A nanobody against a DUF4158 domain-containing protein

The target is a DUF4158 domain-containing protein from unclassified Pseudoalteromonas, and the binder is a nanobody. All structures and binding effects described here are computed, not measured.

Target sequence: MSSSNTKRIQILSESEINELYALPNFNRKDRDDYFSLDSETQRLVNELRRIETRVYFILLLGYFRSRPIVFNFSFTQVSNDLDYVRSKYFSDKDMSLEDLSPTRPC
Starting nanobody sequence: QVQLVESGGGLVQPGGSLRLSCVDSRSISSSLLLNWYRQAPGKERELVAALLLTGLTDYADSVKGRFTISRDNAKNTVYLQMRDLKPEDTAVYYCNLVNLGPGRPPPWGQGTQVTVSS

This is the structural model for those sequences.
Amino acid sequence: MSSSNTKRIQILSESEINELYALPNFNRKDRDDYFSLDSETQRLVNELRRIETRVYFILLLGYFRSRPIVFNFSFTQVSNDLDYVRSKYFSDKDMSLEDLSPTRPC
Amino acid sequence: QVQLVESGGGLVQPGGSLRLSCVDSRSISSSLLLNWYRQAPGKERELVAALLLTGLTDYADSVKGRFTISRDNAKNTVYLQMRDLKPEDTAVYYCNLVNLGPGRPPPWGQGTQVTVSS
């Protein structure tokens, strides 16, 4: 396990730290761009069995495409982006996906 | 040169256990999705298990509760722990990694044969 902090010596404000690690704040064009799927990615999504896994993967991929940081989030933290993905790819499905992160017990 | 190497297969009796390994010459820590597929003779390759980088898992119904996908980033290794093996699990098993970007699709490795028979 290597240190993640070796090249940064600056003191950052709380505001600057929050900007670096906050979830992206997508507008409509961002969602259209970052949550789009090519045919190979759509096939991969369709191979997954759980709707929760499918939705989470699309969100995770879109966020990583916008910033190469692996975000760990719950569906409640990203409800606007979740609503976009549901309406675009899963609009005929009932999803009760309040928290699917396996690392956060309630 | 990037190469996926599967290992750990073999001949086992029904009810037995095996642990498959997949080693990537690159680091697996940047892969968003780690997968195991299998292909039985005369059948299409099917997804068996998937692991997202965040820890969320997804399994085919036929293996749920019997197989466990995991990773060890220090060893650049993905595992498939198989328990309570059945003759229907007989196949060549392949790992696959999904990285970001429009690059070339990951090349399939040679796979590892699992044979379950009495």

The site on the target is a largely greasy helical surface, with Leu44, Tyr56, Phe57, Leu60, Leu61 and Phe64 at its centre and the polar or charged Glu47, Arg49, Arg50 and Thr53 at one side. In the starting model, the nanobody covers the greasy part with residues from all three binding loops: Leu32 and Leu33 in CDR1, Leu52, Leu53 and Leu56 in CDR2, and Val98 and Leu100 in CDR3. Val98 packs against target Leu44, and Leu100 against Phe64. Asp58, late in CDR2, handles the polar side: its side chain hydrogen-bonds to the backbone of target Arg49 and Arg50 and to Thr53. Each candidate below changes the current parent sequence, which is replaced only when a candidate is predicted to bind better.

The first candidate carries Leu32Phe, Leu53Phe, Asp58Gly and Pro105Leu. In the parent sequence, Leu32 lies against target Leu61 and Leu53 against Val70, Asp58 makes the polar contacts just described, and Pro105 in CDR3 has no steady contact. The candidate is predicted to bind far worse, and the model finds no reliable placement for it. Glycine has no side chain to replace the aspartate's hydrogen bonds, a likely contributor, though four changes arrive together. The parent sequence stands.

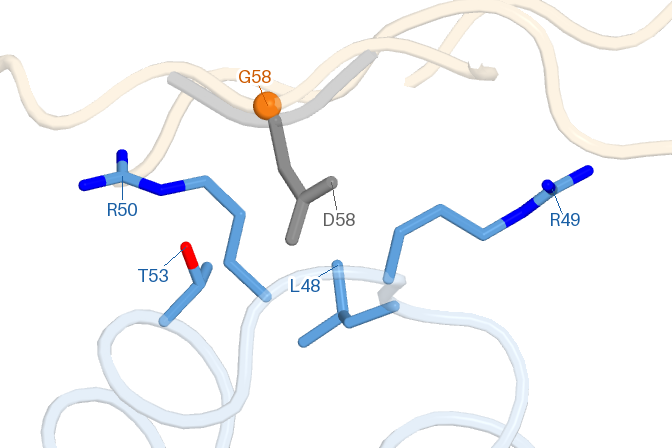
Asp58Gly beside target Leu48, Arg49, Arg50 and Thr53 (blue), with the old side chain in gray and the variant, in orange, laid onto the earlier pose. These views use one predicted model apiece and draw its polar contacts as dashes; the description keeps to bonds found in a majority of the models.

Two CDR3 changes come next: Leu100Phe, where the leucine packs on target Phe64, and Gly103Ala, where the glycine has no steady contact. Together they are predicted to be tolerated, with binding about equal to that of the parent sequence, which is kept. Phe100 still packs on Phe64, and Ala103 only grazes target Asp38. Phenylalanine probably serves here because it is greasy, like the residue it replaces.

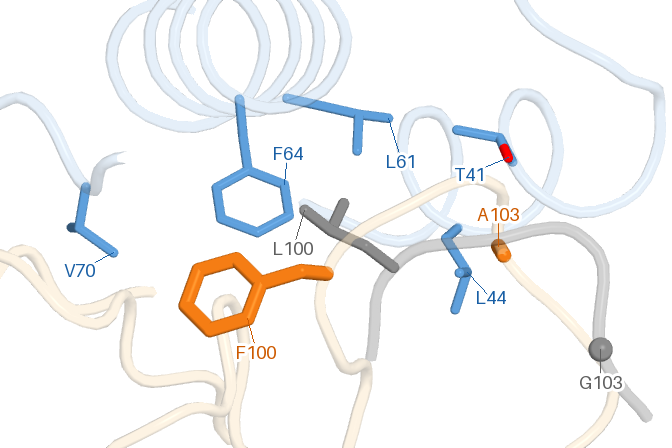
Leu100Phe and Gly103Ala, with target Thr41, Leu44, Leu61, Phe64 and Val70.

The following candidate combines Leu32Asp, Leu52Gly, Thr54Ser and Leu100Ser. The parent residues touch target Leu61, Phe57, Tyr56 with Leu60, and Phe64 in turn. The set is predicted to be severely damaging, without a dependable pose, so the parent sequence remains. Three greasy side chains are lost at once, which plausibly weakens the hold on a greasy surface; the share of each is unknown.

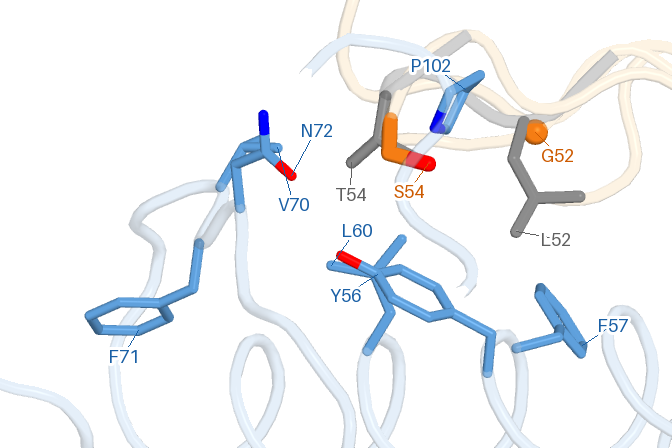
Thr54Ser and Leu52Gly laid onto the earlier pose, near target Tyr56, Phe57, Leu60, Val70, Phe71, Asn72 and Pro102.

Another candidate brings Leu52Trp, Leu53Met, Tyr59Asn and Pro105Ala. Leu52 packs on target Phe57 and Leu53 on Val70, while Tyr59 only brushes Arg49 and Pro105 makes no steady contact. Predicted binding falls far below that of the parent sequence, which is retained, and no placement can be trusted. Tryptophan's bulk at position 52 may be hard to fit, but the changes are not separated.

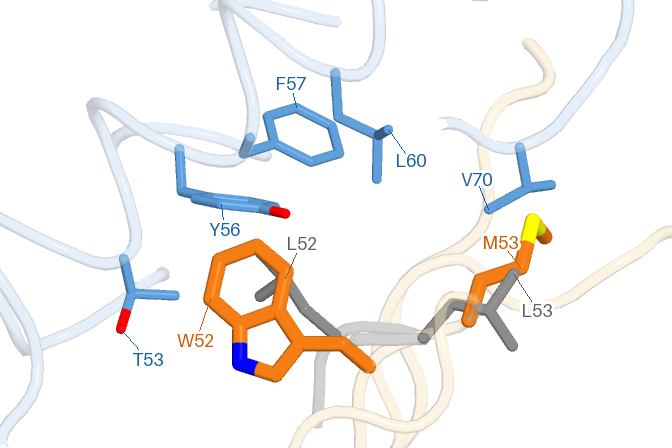
Leu52Trp and Leu53Met, with target Thr53, Tyr56, Phe57, Leu60 and Val70.

Leu32Ile, Leu33Tyr, Thr54Gly and Asp58Ala are then combined. They replace contacts with target Leu61, with Phe57, with Tyr56 and Leu60, and with the Arg49, Arg50 and Thr53 group. This candidate is predicted to bind far worse, again without a reliable pose, and the parent sequence is unchanged. Alanine cannot make the aspartate's side-chain hydrogen bonds, which may account for part of the loss.

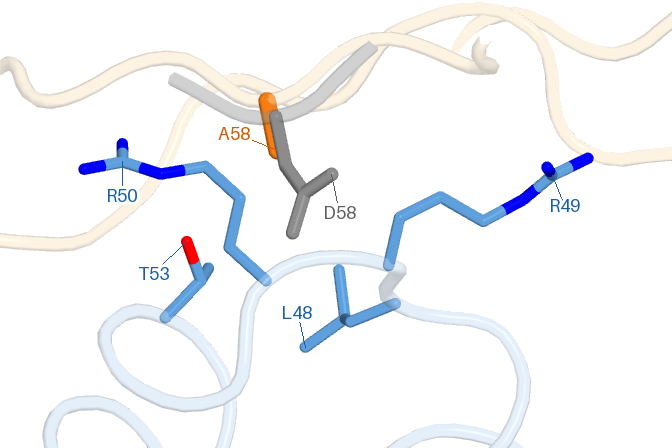
Asp58Ala laid onto the earlier pose, with target Leu48, Arg49, Arg50 and Thr53.

A smaller candidate has Ala50Glu and Pro105Ala. Ala50, in CDR2, lightly touches target Leu48; Pro105 has no steady contact. The pair is predicted to be highly damaging, the pose is unreliable, and the parent sequence carries on. A larger, charged side chain beside a leucine is a plausible cause, although the second change is not ruled out.

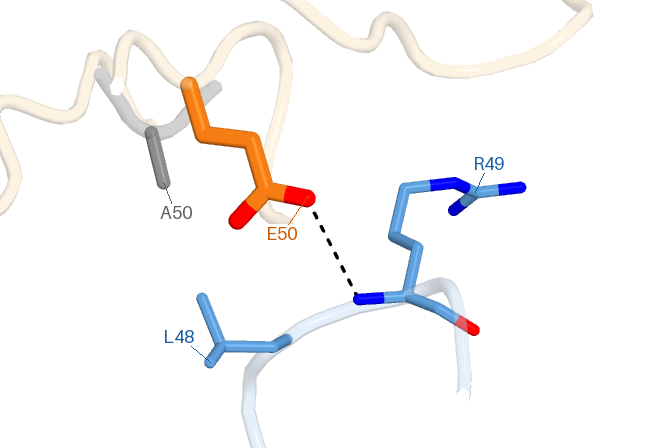
Ala50Glu, with target Leu48 and Arg49.

Four CDR2 changes follow: Thr54Val, Gly55Met, Leu56Gln and Asp58Ser. Thr54 packs on target Tyr56 and Leu60, Leu56 on Thr53 and Tyr56, and Gly55 on nothing steadily, while Asp58 holds its polar network. The prediction is much weaker binding and no trustworthy placement; the parent sequence is kept. Serine is polar but lacks aspartate's charge, which may matter beside two arginines.

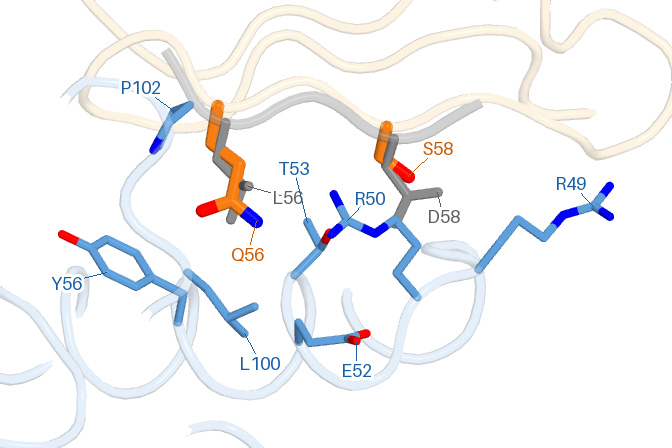
Asp58Ser and Leu56Gln laid onto the earlier pose, with target Arg49, Arg50, Glu52, Thr53, Tyr56, Leu100 and Pro102.

Leu33Tyr, Leu52Val, Leu56Phe and Asp58Glu make up the next candidate. Leu33 and Leu52 both pack on target Phe57, Leu56 packs on Thr53 and Tyr56, and Asp58 makes its usual polar contacts. It too is predicted to bind far worse, leaving the parent sequence in place. Yet the modelled contacts look rich: Tyr33 gains a hydrogen bond to Glu47, Phe56 keeps its partners, and Glu58 keeps all of the aspartate's. The contacts do not explain the result.

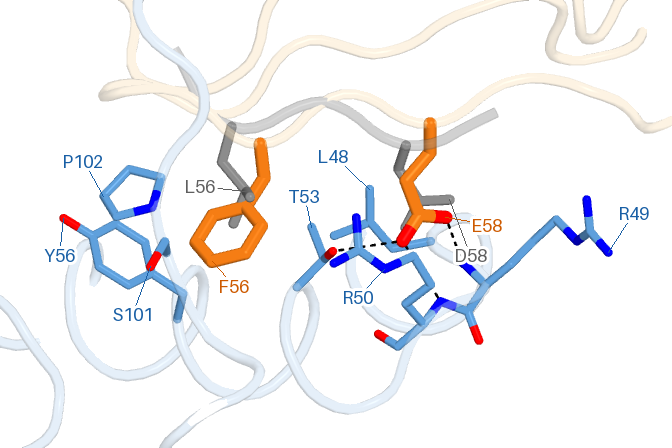
Asp58Glu and Leu56Phe, with target Leu48, Arg49, Arg50, Thr53, Tyr56, Ser101 and Pro102.

In the candidate with Leu52Ile, Leu53Ile, Asp58Trp and Tyr59Asn, the parent residues contact target Phe57, Val70, the Arg49 and Arg50 region, and, faintly, Arg49. The combination is predicted to be severely damaging, and its position on the target is uncertain. The parent sequence does not change. Tryptophan is large and uncharged, so it is probably a poor substitute for a small acid among arginines, though three other changes accompany it.

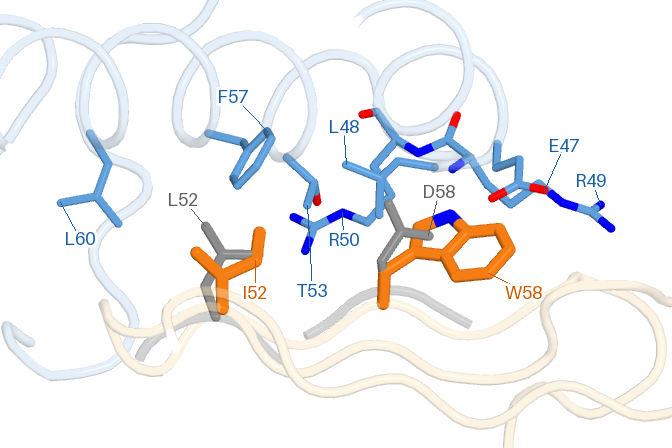
Asp58Trp and Leu52Ile laid onto the earlier pose, with target Glu47, Leu48, Arg49, Arg50, Thr53, Phe57 and Leu60.

Ala50Gly, Leu53Ile, Asp58Asn and Leu100Val are combined next. They alter a light touch on target Leu48, packing on Val70, the Asp58 network and packing on Phe64. Predicted binding is far worse, and the parent sequence is retained. The nanobody adopts a different pose, in which Asn58 packs on Phe64 and its side chain hydrogen-bonds to that residue's backbone, while Val100 barely meets Thr53. Losing the negative charge at position 58 may have helped to release the original pose.

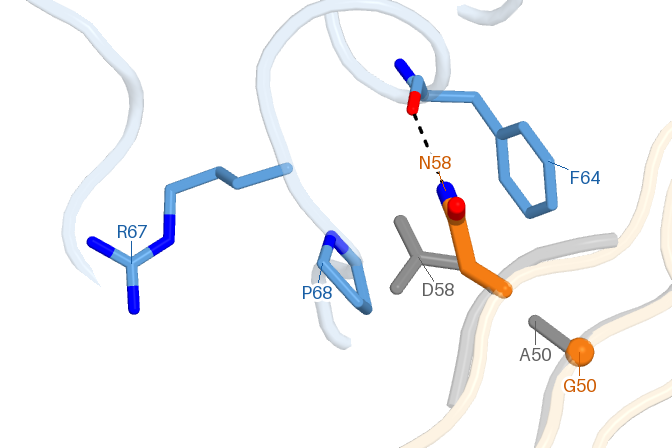
Asp58Asn and Ala50Gly, with the old binder laid onto the new pose and target Phe64, Arg67 and Pro68 shown.

Only two changes, Leu52Ile and Asp58Gly, define the following candidate. Leu52 packs on target Phe57; Asp58 contacts Leu48, Arg49, Arg50 and Thr53. The pair is predicted to be strongly damaging, with no reliable pose, and the parent sequence stays. Isoleucine is still greasy and close in size to leucine, so the lost acid is the likelier cause, but this pair alone cannot prove it.

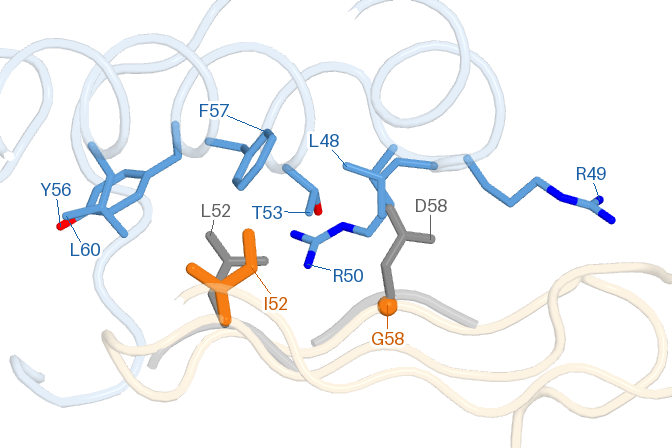
Asp58Gly and Leu52Ile laid onto the earlier pose, with target Leu48, Arg49, Arg50, Thr53, Tyr56, Phe57 and Leu60.

The next set is Leu32Asn, Gly55Pro, Leu56Lys and Tyr59Phe. Leu32 packs on target Leu61 and Leu56 on Thr53 and Tyr56; Gly55 has no steady contact and Tyr59 a faint one with Arg49. The candidate is predicted to bind worse, though less drastically than many others, and the parent sequence remains. Lys56 forms a salt bridge with Glu52, but Asn32 has no steady contact and the shifted pose gives up the hydrogen bond from framework Tyr37 to Glu47. The new salt bridge apparently does not repay those losses.

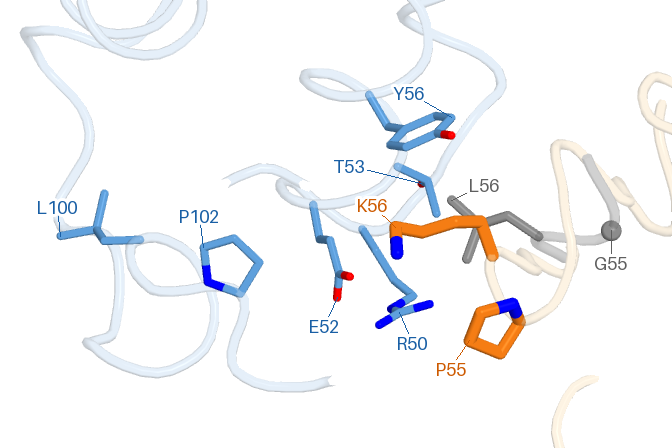
Leu56Lys and Gly55Pro, with target Arg50, Glu52, Thr53, Tyr56, Leu100 and Pro102.

Thr54Lys and Leu100Ile are paired in another candidate. Thr54 packs on target Tyr56 and Leu60, and Leu100 on Phe64. The pair is predicted to be tolerated, roughly matching the parent sequence, which is not replaced. Lys54 only grazes target Pro102 and Thr103, whereas Ile100 packs on both Leu61 and Phe64. A greasy residue retained at position 100 may help to offset the weaker contact at 54.

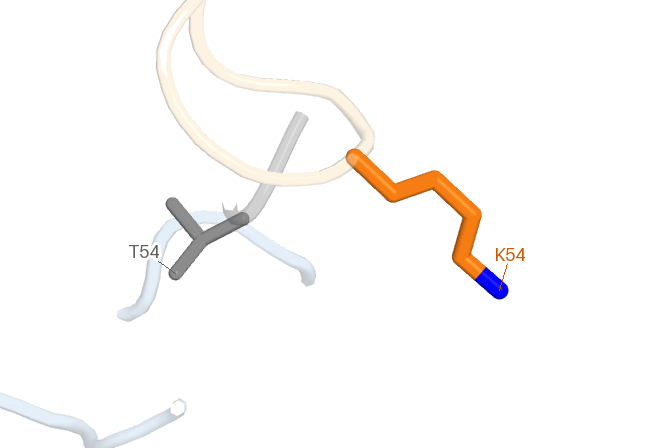
Thr54Lys, with the old binder laid onto the new pose; no target residue is close enough to be drawn.

Then come Leu32Gln and Leu52Ile, replacing leucines that pack on target Leu61 and Phe57. Predicted binding is about the same, so the parent sequence continues. Gln32 packs on Phe64, and Ile52 reaches Thr53 and Tyr56 as well as Phe57. Isoleucine's greasy character plausibly suits this aromatic neighbourhood.

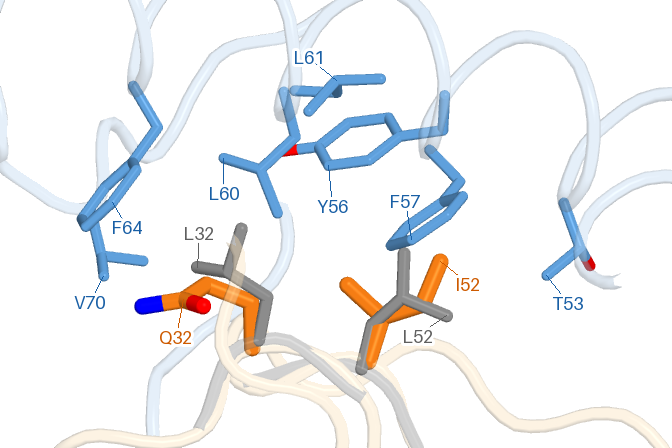
Leu52Ile and Leu32Gln, with target Thr53, Tyr56, Phe57, Leu60, Leu61, Phe64 and Val70.

Asn35Asp, Leu53Asn, Gly55Leu and Asp58Trp form the next candidate. Asn35, in CDR1, lightly touches target Leu44, Leu53 packs on Val70, Gly55 has no steady contact, and Asp58 keeps its polar network. The set is predicted to be severely damaging, lacks a dependable pose, and leaves the parent sequence as it was. Replacing the acid with a bulky, uncharged tryptophan is again a reasonable suspect, not an isolated cause.

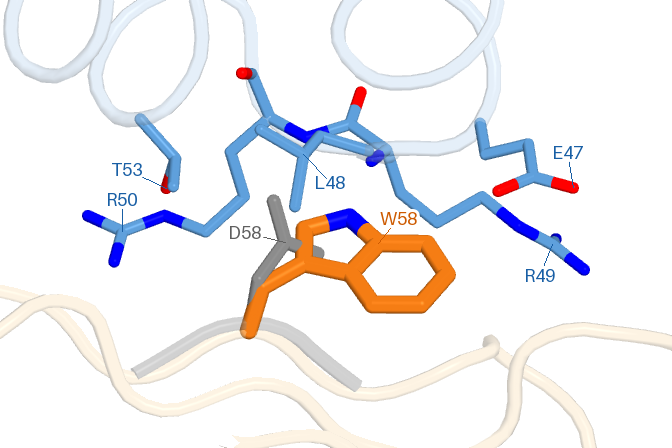
Asp58Trp laid onto the earlier pose, with target Glu47, Leu48, Arg49, Arg50 and Thr53.

The next candidate joins Leu33Met, Leu52Val, Leu100Phe and Gly101Arg. Leu33 and Leu52 pack on target Phe57 and Leu100 on Phe64, while Gly101, in CDR3, has no steady contact. Together these changes are predicted to be advantageous, and the candidate becomes the new parent sequence. Met33 packs on Leu44, Leu48 and Phe57, Val52 on Tyr56, and Phe100 on Leu61; Arg101 still finds no steady partner. Thr54, unchanged, gains a hydrogen bond to Tyr56. The greasy replacements plausibly suit the greasy surface, but the benefit cannot be divided among the four.

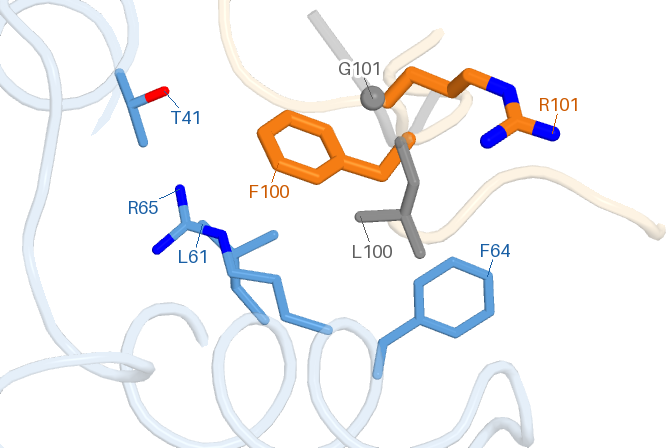
Leu100Phe and Gly101Arg, with target Thr41, Leu61, Phe64 and Arg65.

On this new parent sequence, Leu53Asn and Thr54Gly are introduced. Leu53 packs on target Val70, and Thr54 packs on Tyr56 and Asn72 and hydrogen-bonds to Tyr56. The pair is predicted to bind better, and it is carried forward in the parent sequence. Asn53 still packs on Val70, while Gly54 barely touches Tyr56 and Asn72. Elsewhere, Leu32 gains contact with Val70 and Val52 with Thr53. Since a hydrogen bond is lost, the contacts only partly account for the gain.

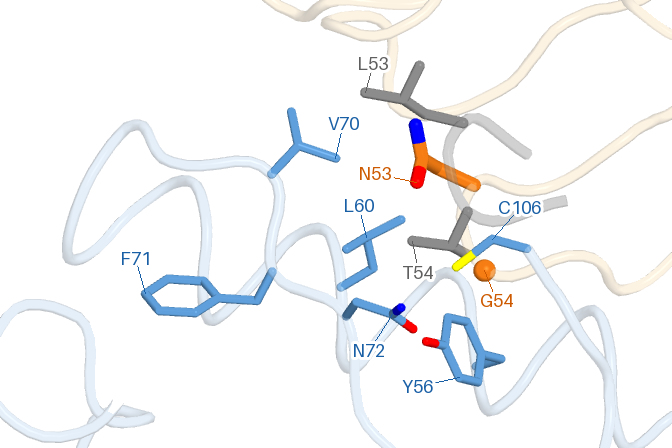
Thr54Gly and Leu53Asn, with target Tyr56, Leu60, Val70, Phe71, Asn72 and Cys106.

Next, Leu32Val, Asp58Met, Tyr59Gln and Arg101Phe are combined. Leu32 now packs on target Leu60, Leu61, Phe64 and Val70, and Asp58 keeps its polar contacts; Tyr59 grazes Arg49, and Arg101 grazes Phe64 and Pro68. Predicted binding drops far below that of the parent sequence, with no reliable pose, so the changes are not kept. Methionine cannot replace aspartate's charge or its hydrogen bonds, which probably contributes.

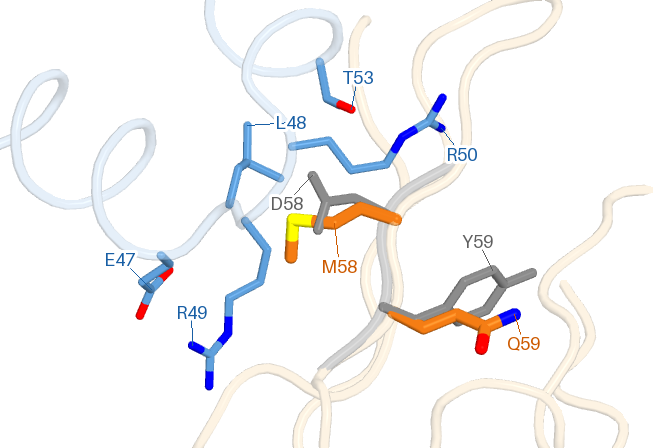
Asp58Met and Tyr59Gln laid onto the earlier pose, with target Glu47, Leu48, Arg49, Arg50 and Thr53.

The overall best is therefore the sequence that gained Asn53 and Gly54 on top of Met33, Val52, Phe100 and Arg101. It is predicted to bind far better than the starting nanobody, and its modelled interface is confident.

Final nanobody sequence: QVQLVESGGGLVQPGGSLRLSCVDSRSISSSLMLNWYRQAPGKERELVAALVNGGLTDYADSVKGRFTISRDNAKNTVYLQMRDLKPEDTAVYYCNLVNFRPGRPPPWGQGTQVTVSS

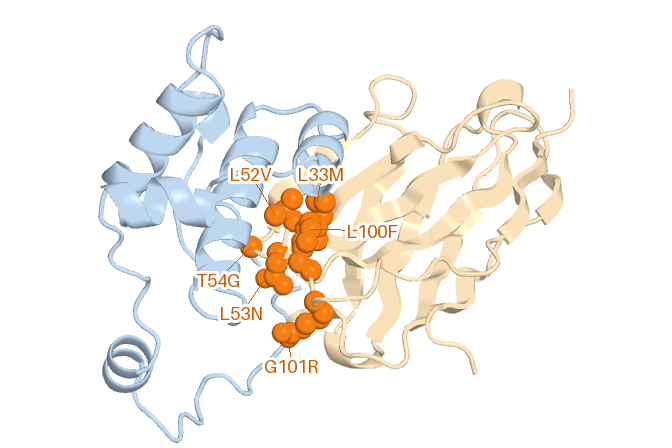
The whole final complex, with the target in pale blue, the binder in pale orange and the side chains that differ from the start as orange spheres.

For this target, the predictions favor a greasy centre with an acid at its edge. Binder Asp58 is the position to protect: in the models its side chain hydrogen-bonds to the backbone of target Arg49 and Arg50 and to Thr53. Every candidate that replaces it, whether with Gly, Ala, Ser, Glu, Trp, Asn or Met, is predicted to bind far worse. Other changes are always present, so the case is strong but not proven, and the glutamate result shows that keeping the modelled contacts is not enough.

Around that anchor, position 100 favors a larger greasy side chain: Phe and Ile are tolerated or better in their sets, while Ser and Val appear only in damaging ones. Position 52 accepts Ile or Val in some combinations, against target Thr53, Tyr56 and Phe57; Gly and Trp appear only in failures. Met33 belongs to an improved set, whereas Tyr33 does not. Leu32 is best kept, although Gln is tolerated once. Leu56 also merits keeping, since every set that changes it is predicted to do worse.

Positions 53 and 54 are more permissive. Asn53 and Gly54 improve the prediction together, yet each also appears in a failed set alongside a change to Asp58, so context matters. The predictions advise against a charge at position 50 and against giving up Asp58 for bulk or greasiness. They also caution that one new salt bridge, such as that of Lys56 with target Glu52, may not compensate for a disturbed pose.